Tuning a minibinder against an Archangium hemerythrin domain protein

The surface this binder covered was mostly helical, with leucines and alanines lying among glutamates and glutamines, an acidic loop at one edge and an arginine at another. It belonged to a hemerythrin domain-containing protein from Archangium, of which the sequence here may be a single domain.

The target: MDAIELLTKQHRAVDQLCERFDNARKEEMLELLAQIAEMLTIHARIEEQHFYPFARQAGLQDLVDRSIADHTEVKRLLSDLLQCELDDPRINGLFDELKRSVRSHVQEEESVVFPRLKELSSDDRLRELGEVMNRAAMSVPQQEVLKIARGEVPSPPAGLR

The starting 63-residue minibinder: STEEQIARAFASLSEKQREEFIRQYKEAVEEIERRFPGASPRRRNKLIELAQFLILRRLRRQQ

The predicted pose of the binder on its target:
């Protein structure tokens, strides 16, 4: 599975989790938020550590800078959502904002970033990147999600520039 | 209930996984207490429950 296929699969998994949250009972909310937070955290981390440096080296610096800004906003909304009590009347509004931010980010990646990167990179290079990213996704510690839940939004890796 | 969901998932773990869950659970509680010493009991319990779900998901994924 190449890097773009991996990220696209994760985008669809997030879509499905968000749909489940929209239909969730109160007692289902925390587990679903844990799943969403875990997926978004893993997804953002492997992009920031591997995918975006690759895309920047391919010449997509301005698109990468926008994507990183999108990640910062998504992480902030996720943090706000995770800090709410489950009966907080703000929960649905915050979740709607999170969904809109994620959708906008995903649409730019799938409509602009991914096609341009495919033009600039060989299939073999994208496949190798996908293997690295998949291994990295399996090693993301749970503490990264808990940091966000505590209000600690992680910075992008220093080498991303 | 959340407690019943966690208990059921924990019971489904192997003995090795249960030992690893307990280790990670203790670490998570210590980190929560260190980082949020003034947190309300309600907020602390939510963070602990979140941590339990995350640990269980990772361990079950490795079955």
């Amino acid at each position: 599975m190449d890097a773009i296929e991996l990220l696209t699969k994760q985008h669809r998994a997030v879509d499905q989790l968000c749909e489940r949250f929209d239909n969730a009972r109160k007692e289902e909310m925390l587990e679903l938020l844990a799943q969403i937070a875990e997926m978004l955290t893993i997804h953002a981390r492997i992009e920031e550590q591997h995918f975006y440096p690759f895309a920047r080296q391919a010449g997509l610096q301005d698109l990468v800078d926008r994507s990183i800004a999108d990640h910062t906003e998504v992480k902030r909304l996720l943090s706000d959502l995770l800090q709410c009590e489950l009966d907080d009347p703000r929960i649905n509004g915050l979740f709607d904002e999170l969904k809109r931010s994620v959708r906008s980010h995903v649409q730019e990646e799938e409509s602009v970033v991914f096609p341009r990167l495919k033009e600039l990179s060989s299939d073999d290079r994208l496949r190798e990147l996908g293997e690295v990213m998949n291994r990295a996704a399996m090693s993301v510690p749970q503490q990264e999600v808990l940091k966000i839940a505590r209000g600690e939004v992680p910075s992008p890796p220093a080498g991303l520039r | 209930s959340t407690e019943e969901q966690i208990a059921r998932a924990f019971a489904s773990l192997s003995e090795k996984q249960r030992e690893e869950f307990i280790r990670q659970y203790k670490e998570a509680v210590e980190e929560i207490e260190r980082r949020f010493p003034g947190a309300s009991p309600r907020r602390r319990n939510k963070l602990i429950e979140l941590a339990q779900f995350l640990i269980l998901r990772r361990l079950r994924r490795q079955q």

The binder began with its third helix lying across this surface, while its second helix and the following loop reached the target's Arg150. At each step, a script introduced mutations into the baseline, the best design so far. Every structure and outcome below was computed, and none was measured.

In the first step, introducing p.Glu49Asp and p.Phe53Glu was predicted to weaken binding. Both original side chains had rested on the target's Leu30, and Phe53 also on the target's Glu31. The variant had no reliable placement. Trading a ring for a negative charge beside a glutamate may have hurt, though the shortening at position 49 could also have mattered.

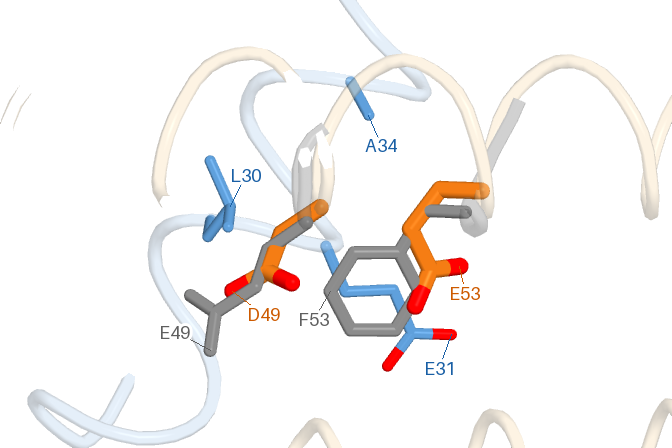
Binder mutations p.Phe53Glu and p.Glu49Asp near target Leu30, Glu31 and Ala34, with old side chains in gray, new ones in orange and target residues in blue. Throughout, dashed lines are the polar contacts of just the one model drawn; only those that persist from model to model count as bonds in the text.

With p.Gln5Val included, the binder was expected to track the baseline closely. Gln5, on the first helix, had only grazed the target's Glu27 and Glu31, and valine grazed just the latter. The binder's Lys46 picked up contact with target Leu30. Position 5 seemed too peripheral to matter much, and the baseline stayed.

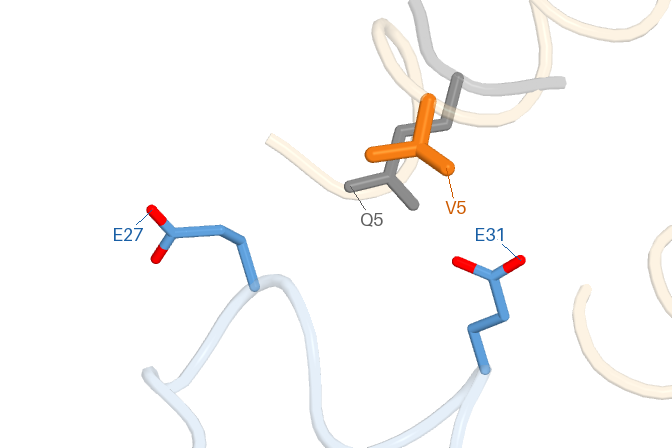
Binder p.Gln5Val near target Glu27 and Glu31.

Bearing p.Arg35Ser, the binder had roughly unchanged predicted strength. Arg35, on the second helix, had formed a salt bridge with the target's Glu152 while pressing against the like-charged Arg150. Serine made no lasting contact, so an attraction and a repulsion may have disappeared together. The mutation was not kept.

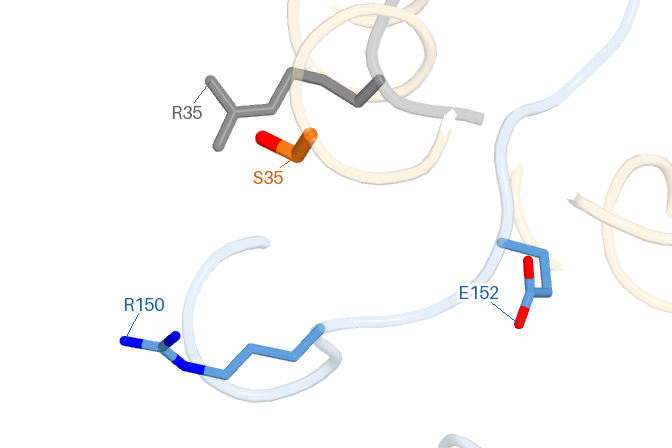
Binder p.Arg35Ser near target Arg150 and Glu152.

The computed verdict on p.Phe36Trp with p.Leu54Val was reduced binding. The loop residue Phe36 had leaned on the target's Arg150, while Leu54 had nestled among target Ala34, Glu38, Gln142, Val145 and Leu146. No convincing complex emerged. Valine may have been too short for that site, or tryptophan too large for the loop.

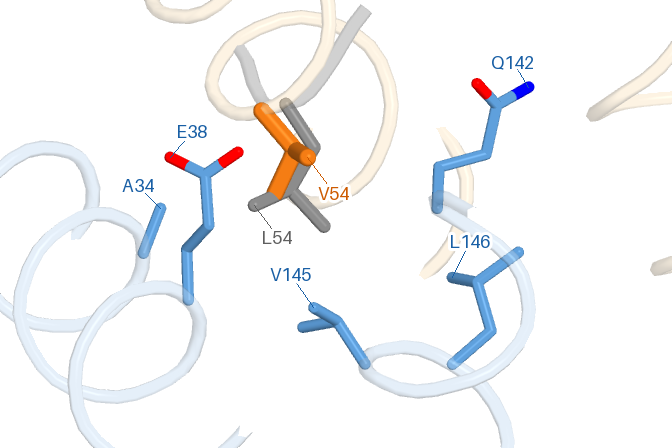
Binder p.Leu54Val among target Ala34, Glu38, Gln142, Val145 and Leu146.

Given p.Arg35Asn and p.Phe53Tyr, the variant was expected to fall short of the baseline. Its position on the target was uncertain. Since serine had been tolerated at 35, suspicion fell on the hydroxyl added to the ring that lay against target Leu30 and Glu31, although asparagine was never tested alone.

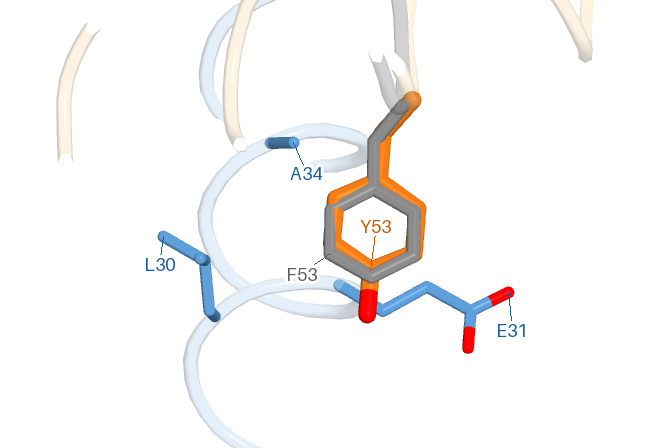
Binder p.Phe53Tyr near target Leu30, Glu31 and Ala34.

When p.Phe53Tyr was introduced with p.Leu54Arg, predicted binding weakened, and the binder found no dependable fit. Arginine might have paired with the target's Glu38, but it also brought charge to where leucine had touched target Val145 and Leu146. That cost could not be separated from any effect of the tyrosine.

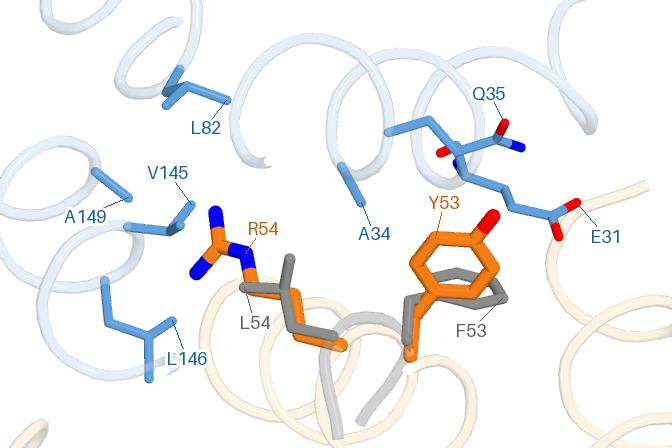
Binder p.Leu54Arg and p.Phe53Tyr, laid onto the earlier design's pose, near target Glu31, Ala34, Val145 and Leu146.

With p.Arg42Ile and p.Lys46Arg included, the binder was predicted to underperform the baseline. Arg42, early in the third helix, had formed salt bridges with the target's Glu85 and Asp87, and Lys46 had hydrogen-bonded to the target backbone at Leu82, Gln83 and Cys84. The new complex was poorly defined. Isoleucine cannot form salt bridges, and arginine's broad tip may have fitted worse than lysine's compact one.

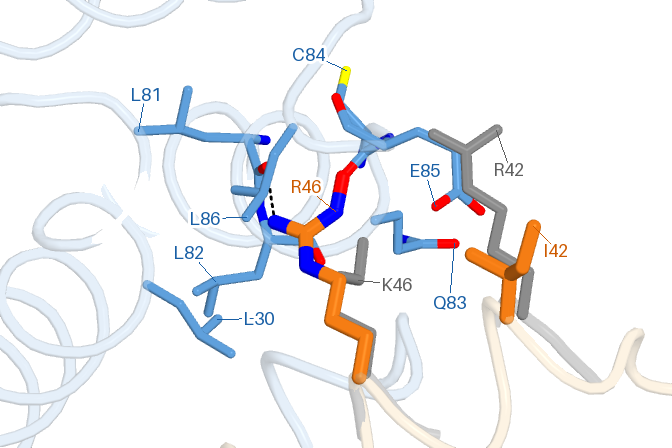
Binder p.Lys46Arg and p.Arg42Ile beside target Leu30 and the stretch from Leu81 to Leu86.

Bearing p.Leu54Tyr and p.Ile55Thr, the binder was modelled as binding less strongly, with no trustworthy pose. Ile55 had merely brushed the target's Gln142, so the ring replacing the closely surrounded Leu54 looked the likelier cause.

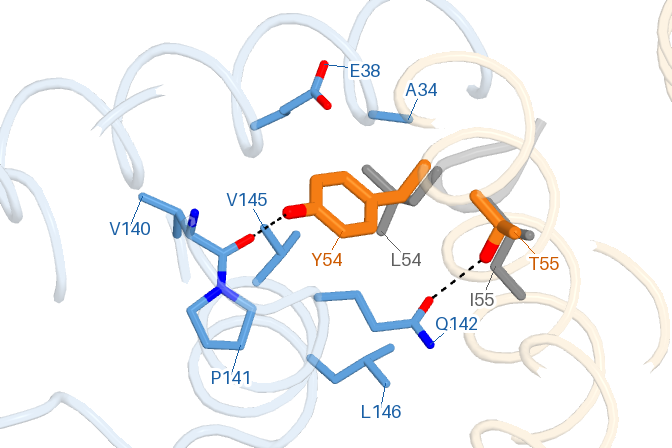
Binder p.Leu54Tyr and p.Ile55Thr near target Ala34, Glu38, Gln142, Val145 and Leu146.

The computed verdict on p.Leu54Tyr alone was reduced binding, again without a settled placement. Tyrosine was therefore enough to do the damage. The space between the target's Ala34 and Val145 probably could not take a large, rigid ring.

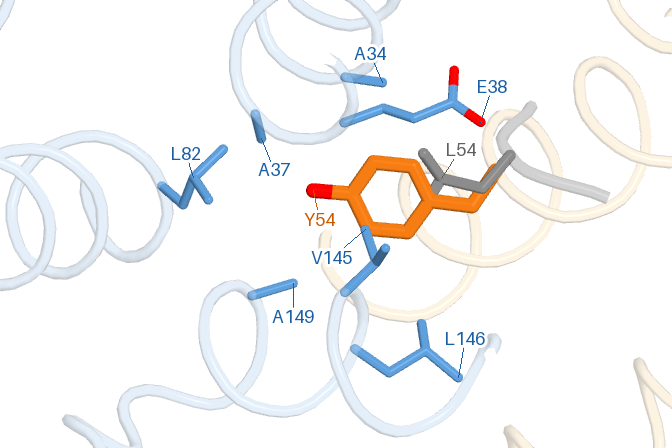
Binder p.Leu54Tyr among target Ala34, Glu38, Leu82, Val145 and Leu146.

Given p.Arg43Leu and p.Ala51Tyr, the variant was expected to surpass the baseline. Leu43 still touched the target's Gln83 but gave up arginine's hydrogen bond. Ala51 had reached only target Leu146, whereas Tyr51 also lay against Gln142 and hydrogen-bonded to the backbone of Gln143. The binder's Glu31, Ile32 and Arg35 closed onto that same leucine as Leu50 left it. Near target Arg150, binder Glu31 lost its salt bridge and Arg35 its charge clash. Tyrosine filling spare room was a plausible explanation, but neither mutation was isolated. Both entered the baseline.

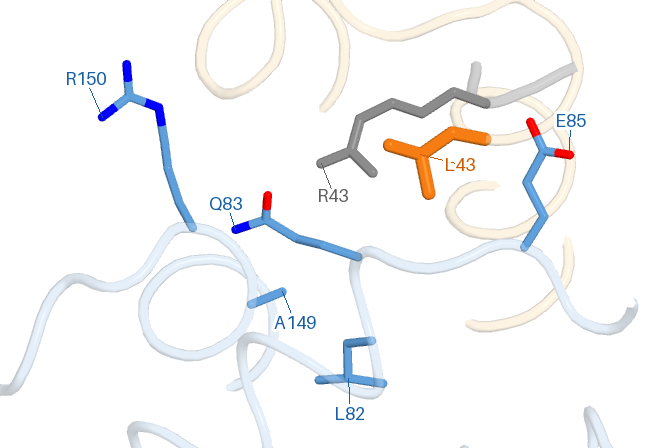
Binder p.Arg43Leu near target Leu82, Gln83 and Glu85.

Introducing p.Ile32Val and p.Arg42Met was predicted to weaken binding greatly, and left no credible arrangement of the two chains. Valine trimmed a side chain that had just come to rest on the target's Leu146, and methionine removed the charge facing target Glu85 and Asp87. Both uncharged replacements at 42 had fared badly, though each with a companion mutation.

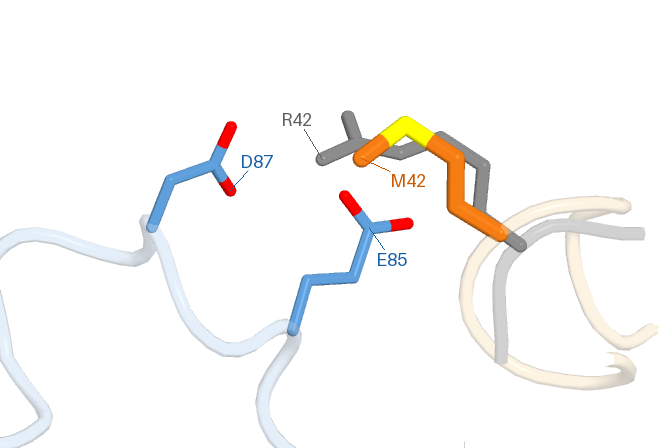
Binder p.Arg42Met near target Glu85 and Asp87.

With p.Leu50Met included, the binder was expected to outbind the baseline. Methionine kept leucine's contacts with target Leu30 and Ala34 and extended to Leu82, suggesting that a longer, flexible chain suited this hydrophobic patch. The binder's Phe36 also gained contact with target Leu146, and Tyr51 with Gln143. This became the baseline.

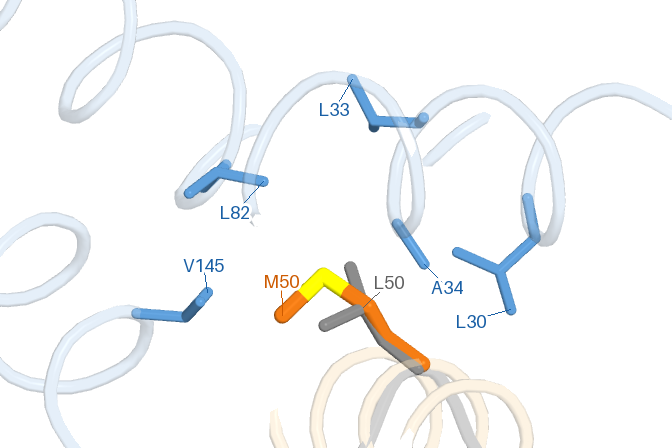
Binder p.Leu50Met among target Leu30, Leu33, Ala34, Leu82 and Val145.

Bearing p.Arg35Lys and p.Met50Val, the binder had far lower predicted strength and could not be placed with assurance. Arg35 had by then been touching the target's Leu146, Lys147, Arg150 and Glu152. Lysine preserved its charge, whereas valine probably could not span target Ala34 and Leu82 as methionine had. Either change could have contributed.

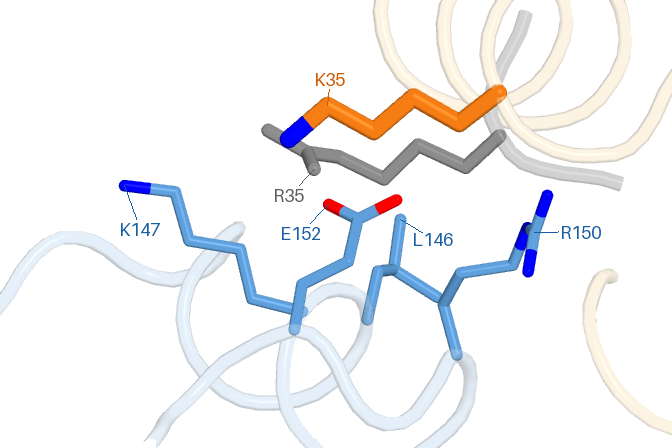
Binder p.Arg35Lys, laid onto the earlier design's pose, near target Leu146, Lys147, Arg150 and Glu152.

The computed verdict on p.Arg42Lys with p.Leu54Met was improved binding. Lys42 kept the salt bridge to target Asp87 and still touched Glu85, though without pairing with it. Met54 retained target Glu38, exchanged Ala34 for Val145, and hydrogen-bonded through its own backbone to Gln142, while the binder's Arg58 lost a bond to that glutamine. These trades did not clearly explain the gain. Both mutations were carried forward.

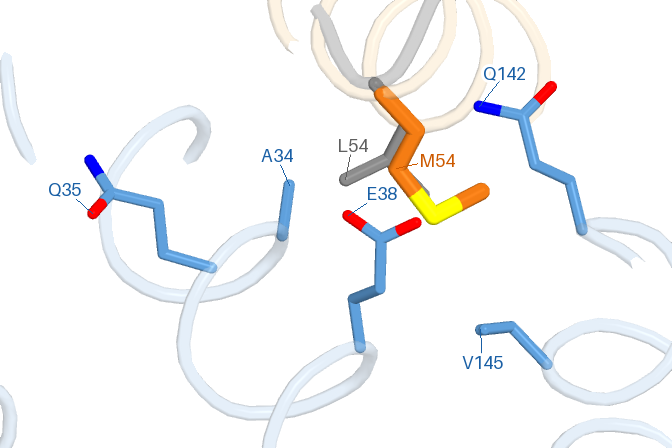
Binder p.Leu54Met among target Ala34, Gln35, Glu38, Gln142 and Val145.

Given p.Met50Phe and p.Met54Leu, the variant was expected to fall far short of the baseline. Phe50 added target Leu30, Leu33 and Ala37 to methionine's contacts, but Leu54 sat against Ala34 and Ile148 instead of Glu38 and Val145, and the binder's Glu31, Ile32 and Arg35 all left target Leu146. The ring may have levered the binder out of position, gaining contact locally at the expense of the wider fit.

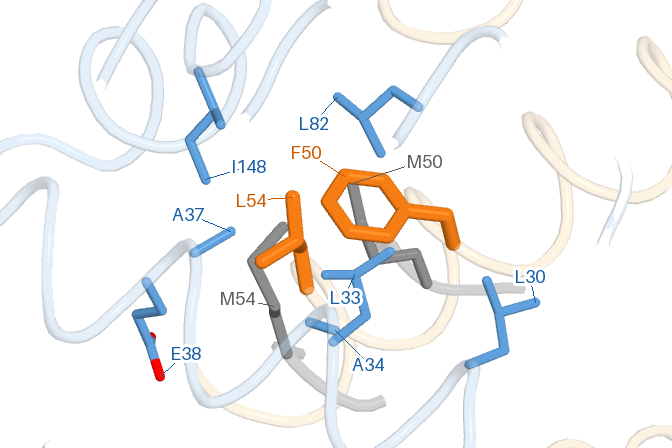
Binder p.Met50Phe and p.Met54Leu near target Leu30, Leu33, Ala34, Glu38, Leu82 and Ile148.

When p.Gln5Arg and p.Met54Leu were introduced, predicted binding stayed about the same, and so did the baseline. Arg5 traded a hydrogen bond to the backbone of target Glu27 for a salt bridge with target Glu31. Leu54 touched target Ala34, Glu38, Gln142 and Val145, and the binder's Met50 shifted from Leu82 to Leu30. Leucine thus seemed acceptable at 54, which pointed to phenylalanine as the previous step's problem.

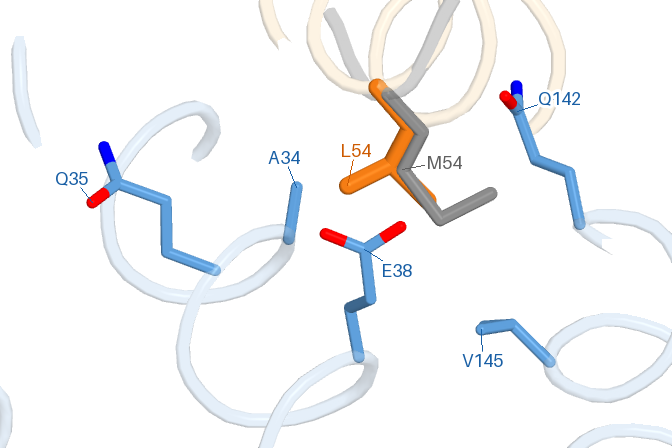
Binder p.Met54Leu among target Ala34, Gln35, Glu38, Gln142 and Val145.

The best design overall carried p.Arg42Lys, p.Arg43Leu, p.Leu50Met, p.Ala51Tyr and p.Leu54Met. It was predicted to bind far better than the start, with a confidently modelled interface.

Its sequence: STEEQIARAFASLSEKQREEFIRQYKEAVEEIERRFPGASPKLRNKLIEMYQFMILRRLRRQQ

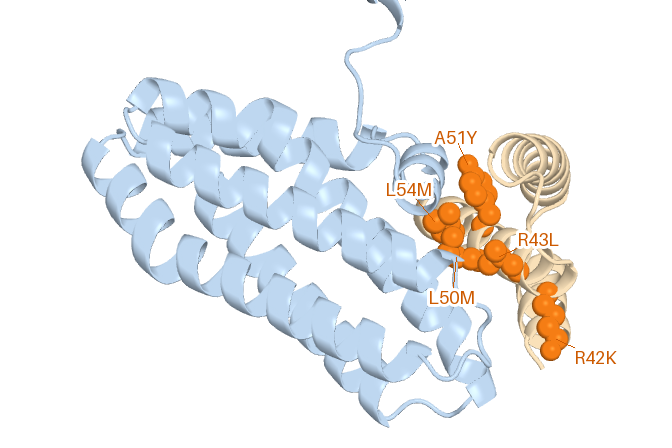
The whole final complex, with the target in pale blue, the binder in pale orange and side chains that differ from the start as orange spheres.

The predictions favored a binder anchored by its third helix, with flexible, nonpolar side chains at the center: methionine at 50 against target Ala34 and Leu82, and methionine or leucine at 54 beside target Val145. Tyr51, which arrived with Leu43, covered target Gln142, Gln143 and Leu146, and Ile32 shared that leucine. Around this core, the favored designs kept Phe53 on target Leu30, Lys46 against the backbone near target Leu82, and a positive charge at 42 facing the acidic loop. Position 5 mattered little, and Arg35 was dispensable in the starting design.

The clearest thing to avoid was tyrosine at 54. On evidence from paired mutations, the predictions also disfavored valine or arginine there, valine or phenylalanine at 50, glutamate or tyrosine at 53, and an uncharged residue at 42.